Single substitutions in a nanobody designed against a HicA family toxin

The target is a type II toxin-antitoxin system HicA family toxin from unclassified Candidatus Micrarchaeota.

Target sequence: MGDKLPQISGRELIRVLGKIGIVPVAQRGSHVKLRGYYKEQLRYTTIPVHSNEDLPCGVIKAVLGDLGISRDEFFKLLE

Starting nanobody, numbered sequentially along the chain: QVQLQESGGGLVQPGGSLRLSCAASGSDISNYVMGWYRQAPGKQREQVATITYDGDTFYADSVKGRFTISRDNAKNTVYLQMNSLKPEDTAVYYCNANWDDERGRIEESWGQGTQVTVSS

A model of the two together, with the target as the first chain:
């Protein structure tokens, strides 16, 4: 991976995604499933929530891929 | 199937407080993701607060610091404490329950809604 994604926790990522209407809809163990419309498509992803630990970069990238969110769009949501 | 009944809405002055309740029946909500949503006239329904069954909470930016979602699984009930109310909070508030069924599909149920009006 070239540039590093920001260090954020699962809880913080869920909060950020809530800004665009992607919200928790189920939980199994430490994994929270999210659902919402983005770019006129219904999207799903799953985010592990382990206290306030930062997510591995690979998990963040997988979440953004599931949702169709570009890196530039993601940094804009973090503002 | 879970049935949800909201209560506690009403008319309140700006700066006031209300506590909404959502009583669930027909199923135990202990394993459900519960939430409050609101819809103002002519607007899309928006998330207000969500609580996972482990007790993690998530809020819309517009209400963070003012609203608190909580659950009492023994009473099969979810609450929304709304403080420092603003006219912009005027809406119908809906309780929502979400869960995975045994096939992995997301199921959901909605209450009928309770009106909150914040007016000077």

All structures and binding outcomes described here are computed predictions, not measurements.

The binder bearing Asp54Ser, in CDR2, is predicted to bind better than the starting design. Asp54 packs against and hydrogen bonds to target Gln27. Serine gives up the packing but hydrogen bonds to Gln27 through both side chain and backbone, suggesting that a small, neutral polar residue suits this site. This variant becomes the template, the design on which further substitutions are made.

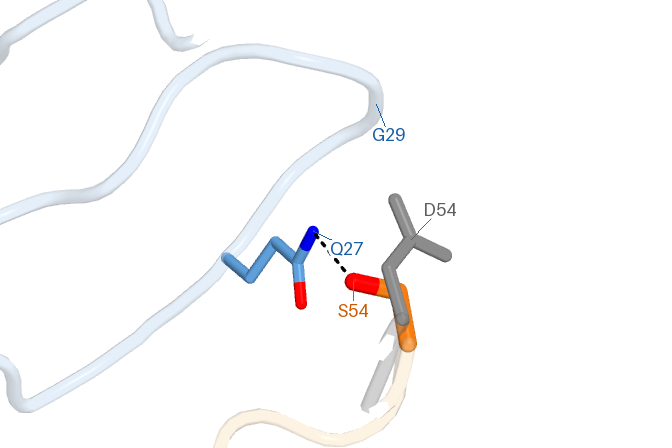
Asp54Ser beside target Gln27 and Gly29, with the old side chain in gray, the new one in orange and target residues in blue. Each close-up shows one of several predicted models, with close polar atoms joined by dashes; the discussion ignores those that don't recur across predictions.

For Thr50Arg, also in CDR2, predicted binding worsens sharply. Thr50 rests against target Pro24, whereas the arginine variant yields no reliable model of the complex. A long, charged side chain probably cannot be accommodated against this nonpolar ring.

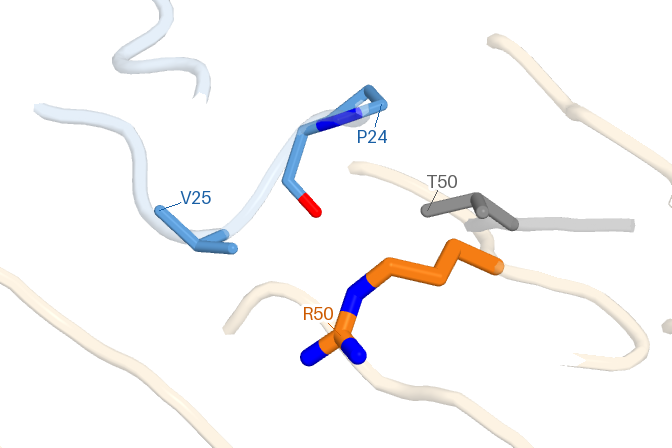
Thr50Arg with target Pro24 and Val25.

With Phe58Glu in CDR2, the modelled complex forms much less readily. Phe58 lies against target Arg11 and Ile14, both helical, and the strand residue Pro24. The variant cannot be placed on the target with confidence. Glutamate could in principle pair with Arg11, but the loss of a well-fitting hydrophobic ring appears to matter more.

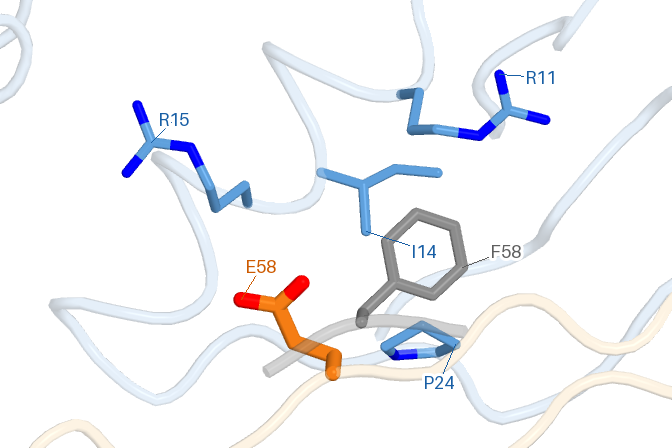
Phe58Glu with target Arg11, Ile14, Arg15 and Pro24.

Compared with the template, the CDR3 variant Asp100Trp is predicted to be the weaker binder. Asp100 packs against target Arg28 and forms a salt bridge with it. Tryptophan lies against target Ala26, Arg28 and Lys33, and binder Ile106 gains contact with Ala26. The added packing apparently does not replace a negative charge beside two basic residues.

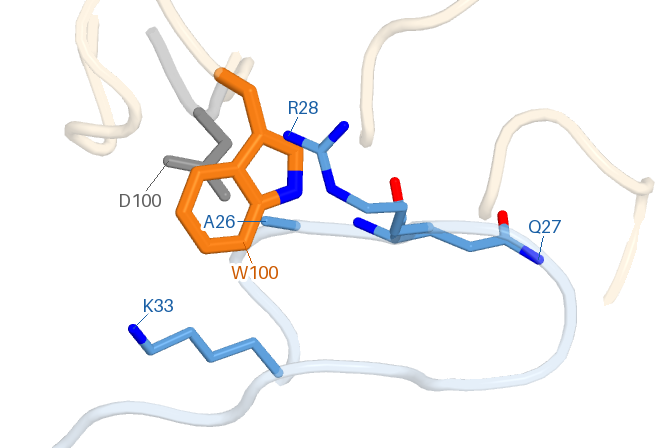
Asp100Trp with target Ala26, Gln27, Arg28 and Lys33.

The Phe58Trp variant's predicted grip on the target is far looser than the template's. In place of phenylalanine's packing against target Arg11, Ile14 and Pro24, no dependable binding arrangement emerges. Taken with the glutamate result, this suggests that the site depends on size and shape, and that aromatic character alone is insufficient.

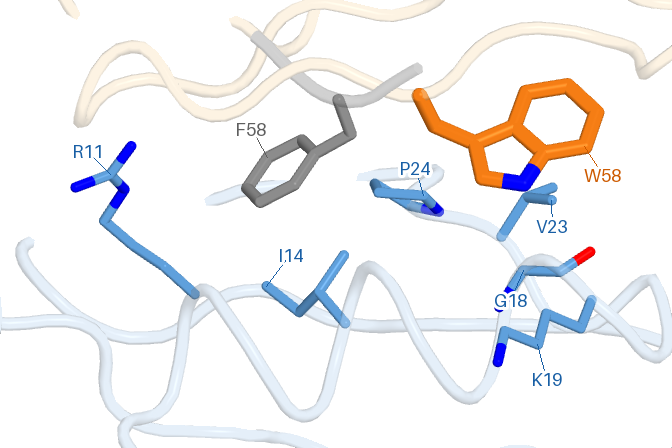
Phe58Trp with target Arg11, Ile14, Gly18, Lys19, Val23 and Pro24.

Glu108Lys, in CDR3, lowers computed binding. Glu108 forms a salt bridge with target Arg35, and lysine puts a positive charge near that same arginine. Binder Ile106 gains packing against target Tyr44, but exchanging attraction for repulsion probably outweighs it.

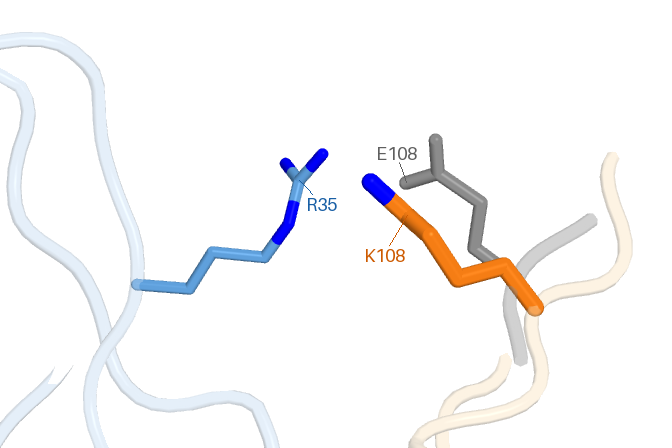
Glu108Lys with target Arg35.

The binder bearing Asn98Ser, in CDR3, is predicted to bind far better than the template. Asn98 only packs against target Val25, while serine keeps that contact and adds a hydrogen bond to the Val25 backbone. Binder Trp99 also gains a backbone-to-backbone hydrogen bond with Val25, and the backbone of binder Gly104 bonds to target Lys33. The shorter side chain seems to let CDR3 settle against the target strand. The template now carries Ser54 and Ser98.

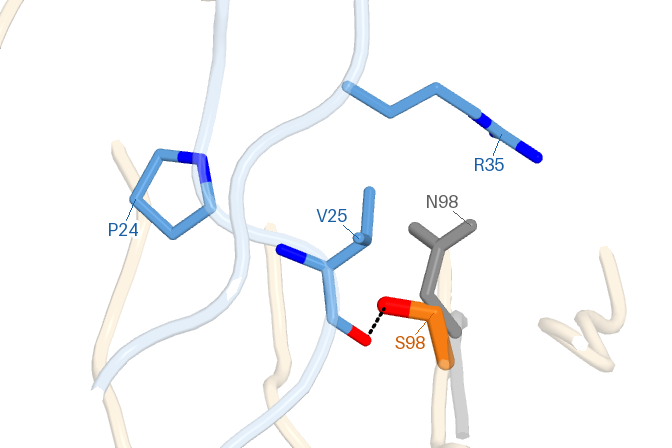
Asn98Ser with target Pro24, Val25 and Arg35.

For Asp56Asn, in CDR2, predicted binding worsens. The salt bridge from Asp56 to target Arg11 becomes a hydrogen bond from a neutral amide. Because the two side chains are nearly the same size, the lost charge is the likely cause.

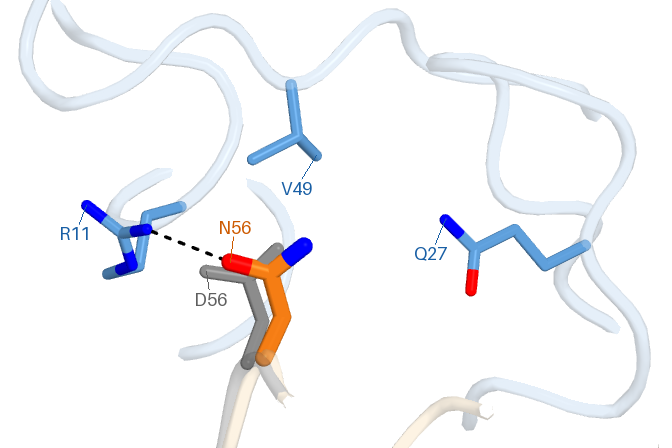
Asp56Asn with target Arg11, Gln27 and Val49.

With Asp100Glu, the modelled complex forms about as readily as before. In the current template, Asp100 forms salt bridges with target Arg28 and Lys33, packs against Ala26 and Arg28, and bonds to Arg28 through its backbone. Glutamate retains only the salt bridges, and binder Asp101 also loses its backbone hydrogen bond to Arg28. Set beside the tryptophan result, this suggests that charge matters more here than packing. The template keeps aspartate.

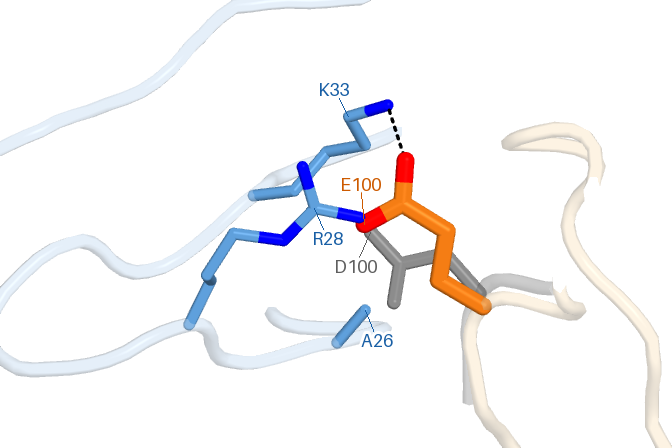
Asp100Glu with target Ala26, Arg28 and Lys33.

The CDR2 variant Thr52Leu is predicted to be about as good a binder as the template. Threonine's hydrogen bond to target Gln27 gives way to leucine packing against target Pro24, Gln27 and Val32, while binder Val33 loses contact with Pro24. The gains and losses appear to cancel, and Thr52 stays.

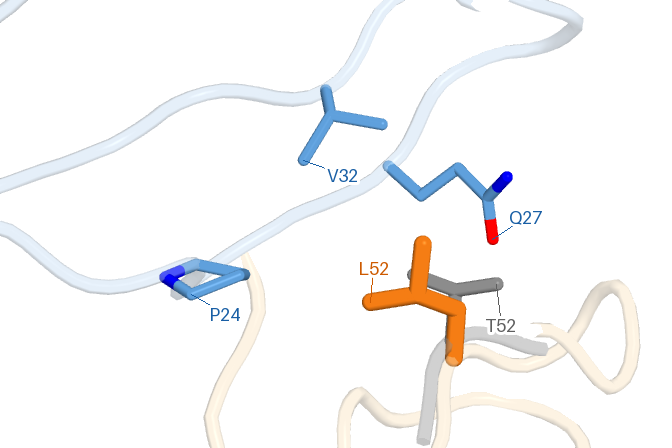
Thr52Leu with target Pro24, Gln27 and Val32.

The predicted grip of Thr57Ser, another CDR2 variant, is essentially no tighter or looser than before. The Thr57 backbone hydrogen bonds to target Arg11, whereas serine makes no persistent contact with the target. That bond seems to contribute little, and the substitution is not carried forward.

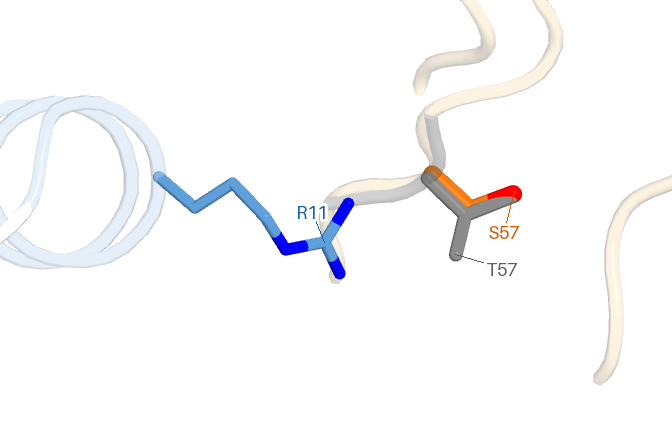
Thr57Ser with target Arg11.

Thr50Trp greatly lowers computed binding. Tryptophan keeps threonine's contact with target Pro24 and extends to Val23, so the contacts alone do not explain the loss. Since arginine also fares badly here, a reasonable inference is that the position has little room for a large side chain.

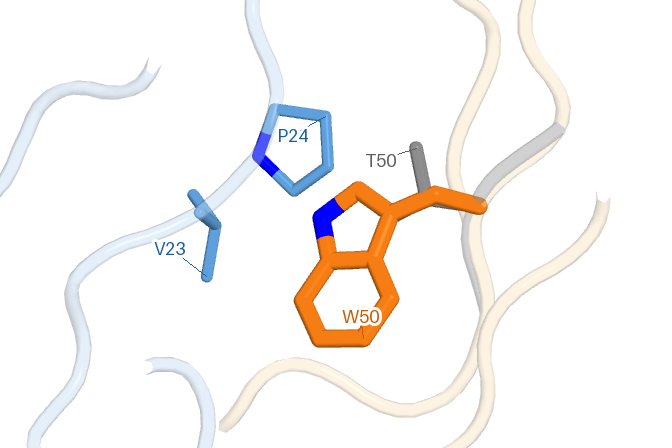
Thr50Trp with target Val23 and Pro24.

The binder bearing Tyr53Pro, in CDR2, is predicted to bind better than the template. Tyr53 packs against target Gln27, bonds to it through the backbone, and hydrogen bonds to the backbone of target Gly29. Proline keeps only the packing, and binder Asp61 loses a salt bridge with target Arg15. These losses do not account for the improvement, although proline may stiffen the loop in a favorable shape. Pro53 joins Ser54 and Ser98 in the template.

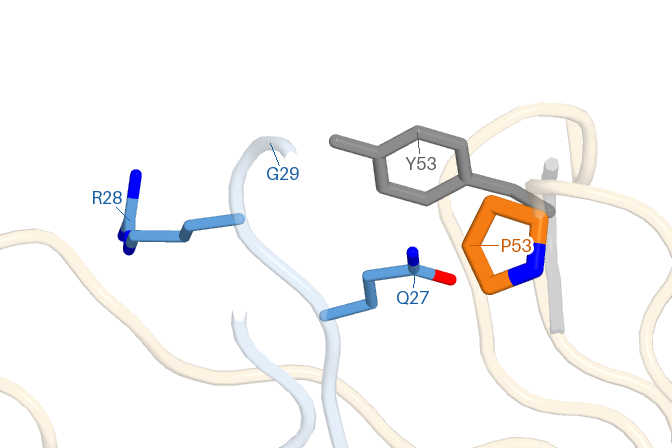
Tyr53Pro with target Gln27, Arg28 and Gly29.

For Ile106Pro, in CDR3, predicted binding worsens. Isoleucine packs against target Val25, Lys33 and Tyr44, while proline only grazes Tyr44. Binder Asp100 loses its packing against target Arg28, and the backbone hydrogen bonds from binder Asp101 to Arg28 and binder Gly104 to Lys33 disappear. Although binder Asp61 regains its salt bridge with target Arg15, proline probably both removes a hydrophobic anchor and distorts the loop.

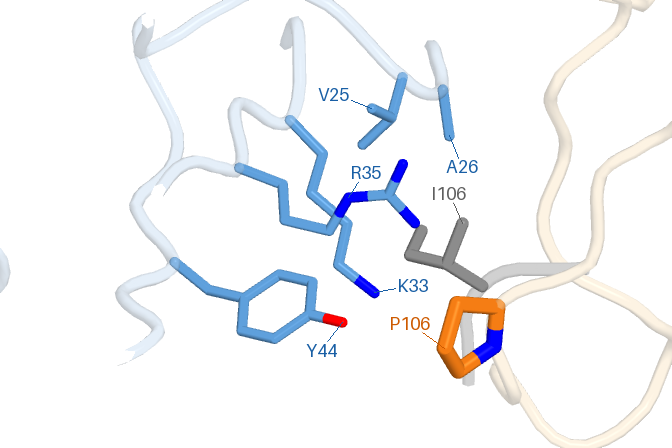
Ile106Pro with target Val25, Ala26, Lys33, Arg35 and Tyr44.

With Ser54Ile, the modelled complex forms much less readily. Both of serine's hydrogen bonds to target Gln27 are lost, leaving only packing. Aspartate and serine each bond to this glutamine and each fare better than isoleucine, which points to a need for a compact polar side chain.

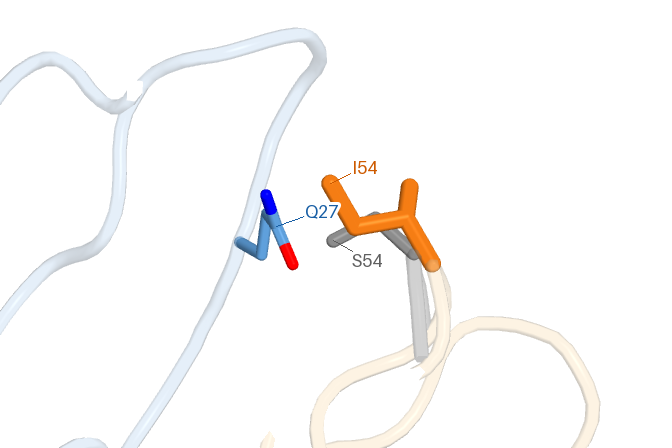
Ser54Ile with target Gln27.

Compared with the template, the Ser98Lys variant is predicted to be the weaker binder. Lysine still touches target Val25 but lacks serine's hydrogen bond to its backbone. Binder Trp99 loses its own bond to Val25, and binder Asp100 and Ile106 lose packing against target Arg28 and Tyr44, respectively. As with asparagine, a side chain larger than serine seems to keep CDR3 from seating closely.

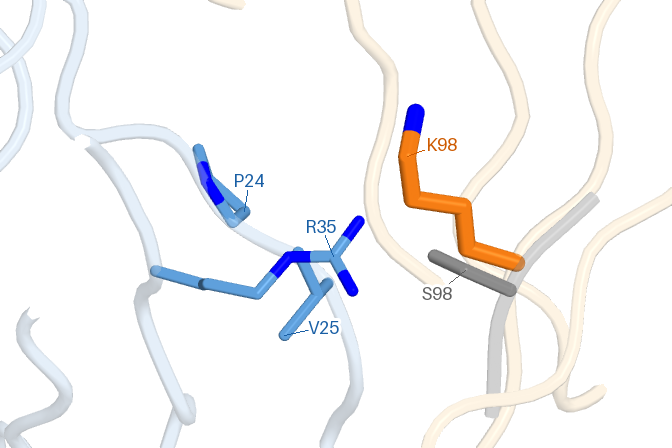
Ser98Lys with target Pro24, Val25 and Arg35.

The CDR3 variant Gly104Tyr has about the same predicted grip as the template. The backbone hydrogen bond to target Lys33 persists, and the ring adds packing against target Arg28 without evident benefit. The position appears to contribute mainly through its backbone, and glycine is retained.

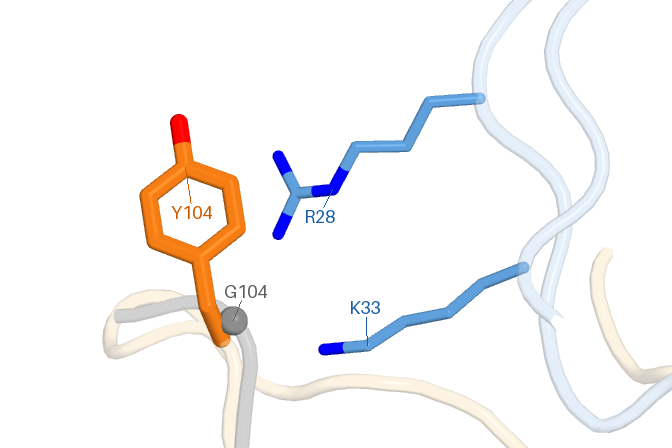
Gly104Tyr with target Arg28 and Lys33.

The best design overall combines Tyr53Pro, Asp54Ser and Asn98Ser. Its interface is modelled with confidence, and it is predicted to bind far better than the starting nanobody.

Final sequence: QVQLQESGGGLVQPGGSLRLSCAASGSDISNYVMGWYRQAPGKQREQVATITPSGDTFYADSVKGRFTISRDNAKNTVYLQMNSLKPEDTAVYYCNASWDDERGRIEESWGQGTQVTVSS

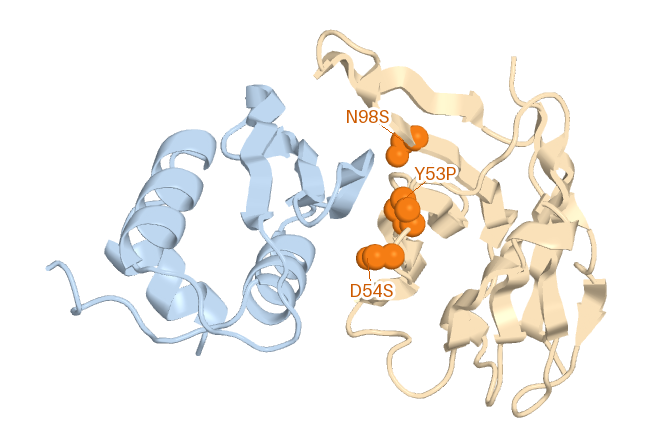
The final complex, with the target in pale blue, the binder in pale orange and the side chains that differ from the start as orange spheres.

The predictions favor a binder that fits closely along the target strand from Val23 to Arg28. Serine at binder position 98 gives the largest gain, bonding to the backbone of target Val25 alongside binder Trp99. Near target Gln27, the favored binder residues are proline at 53 and a small hydrogen-bonding side chain at 54. Nonpolar contact is best supplied by binder Phe58 against target Arg11, Ile14 and Pro24, a compact residue such as Thr50 against Pro24, and binder Ile106 against target Val25, Lys33 and Tyr44.

The target's basic residues favor acidic partners on the binder: Asp56 for Arg11, aspartate or glutamate at 100 for Arg28 and Lys33, and Glu108 for Arg35. Binder positions 52, 57 and 104 tolerate the substitutions tried without gaining from them. The predictions argue against removing or reversing those negative charges, placing large side chains at 50 or 98, replacing Phe58 with a charged or larger residue, and introducing a branched hydrophobic residue at 54 or proline at 106.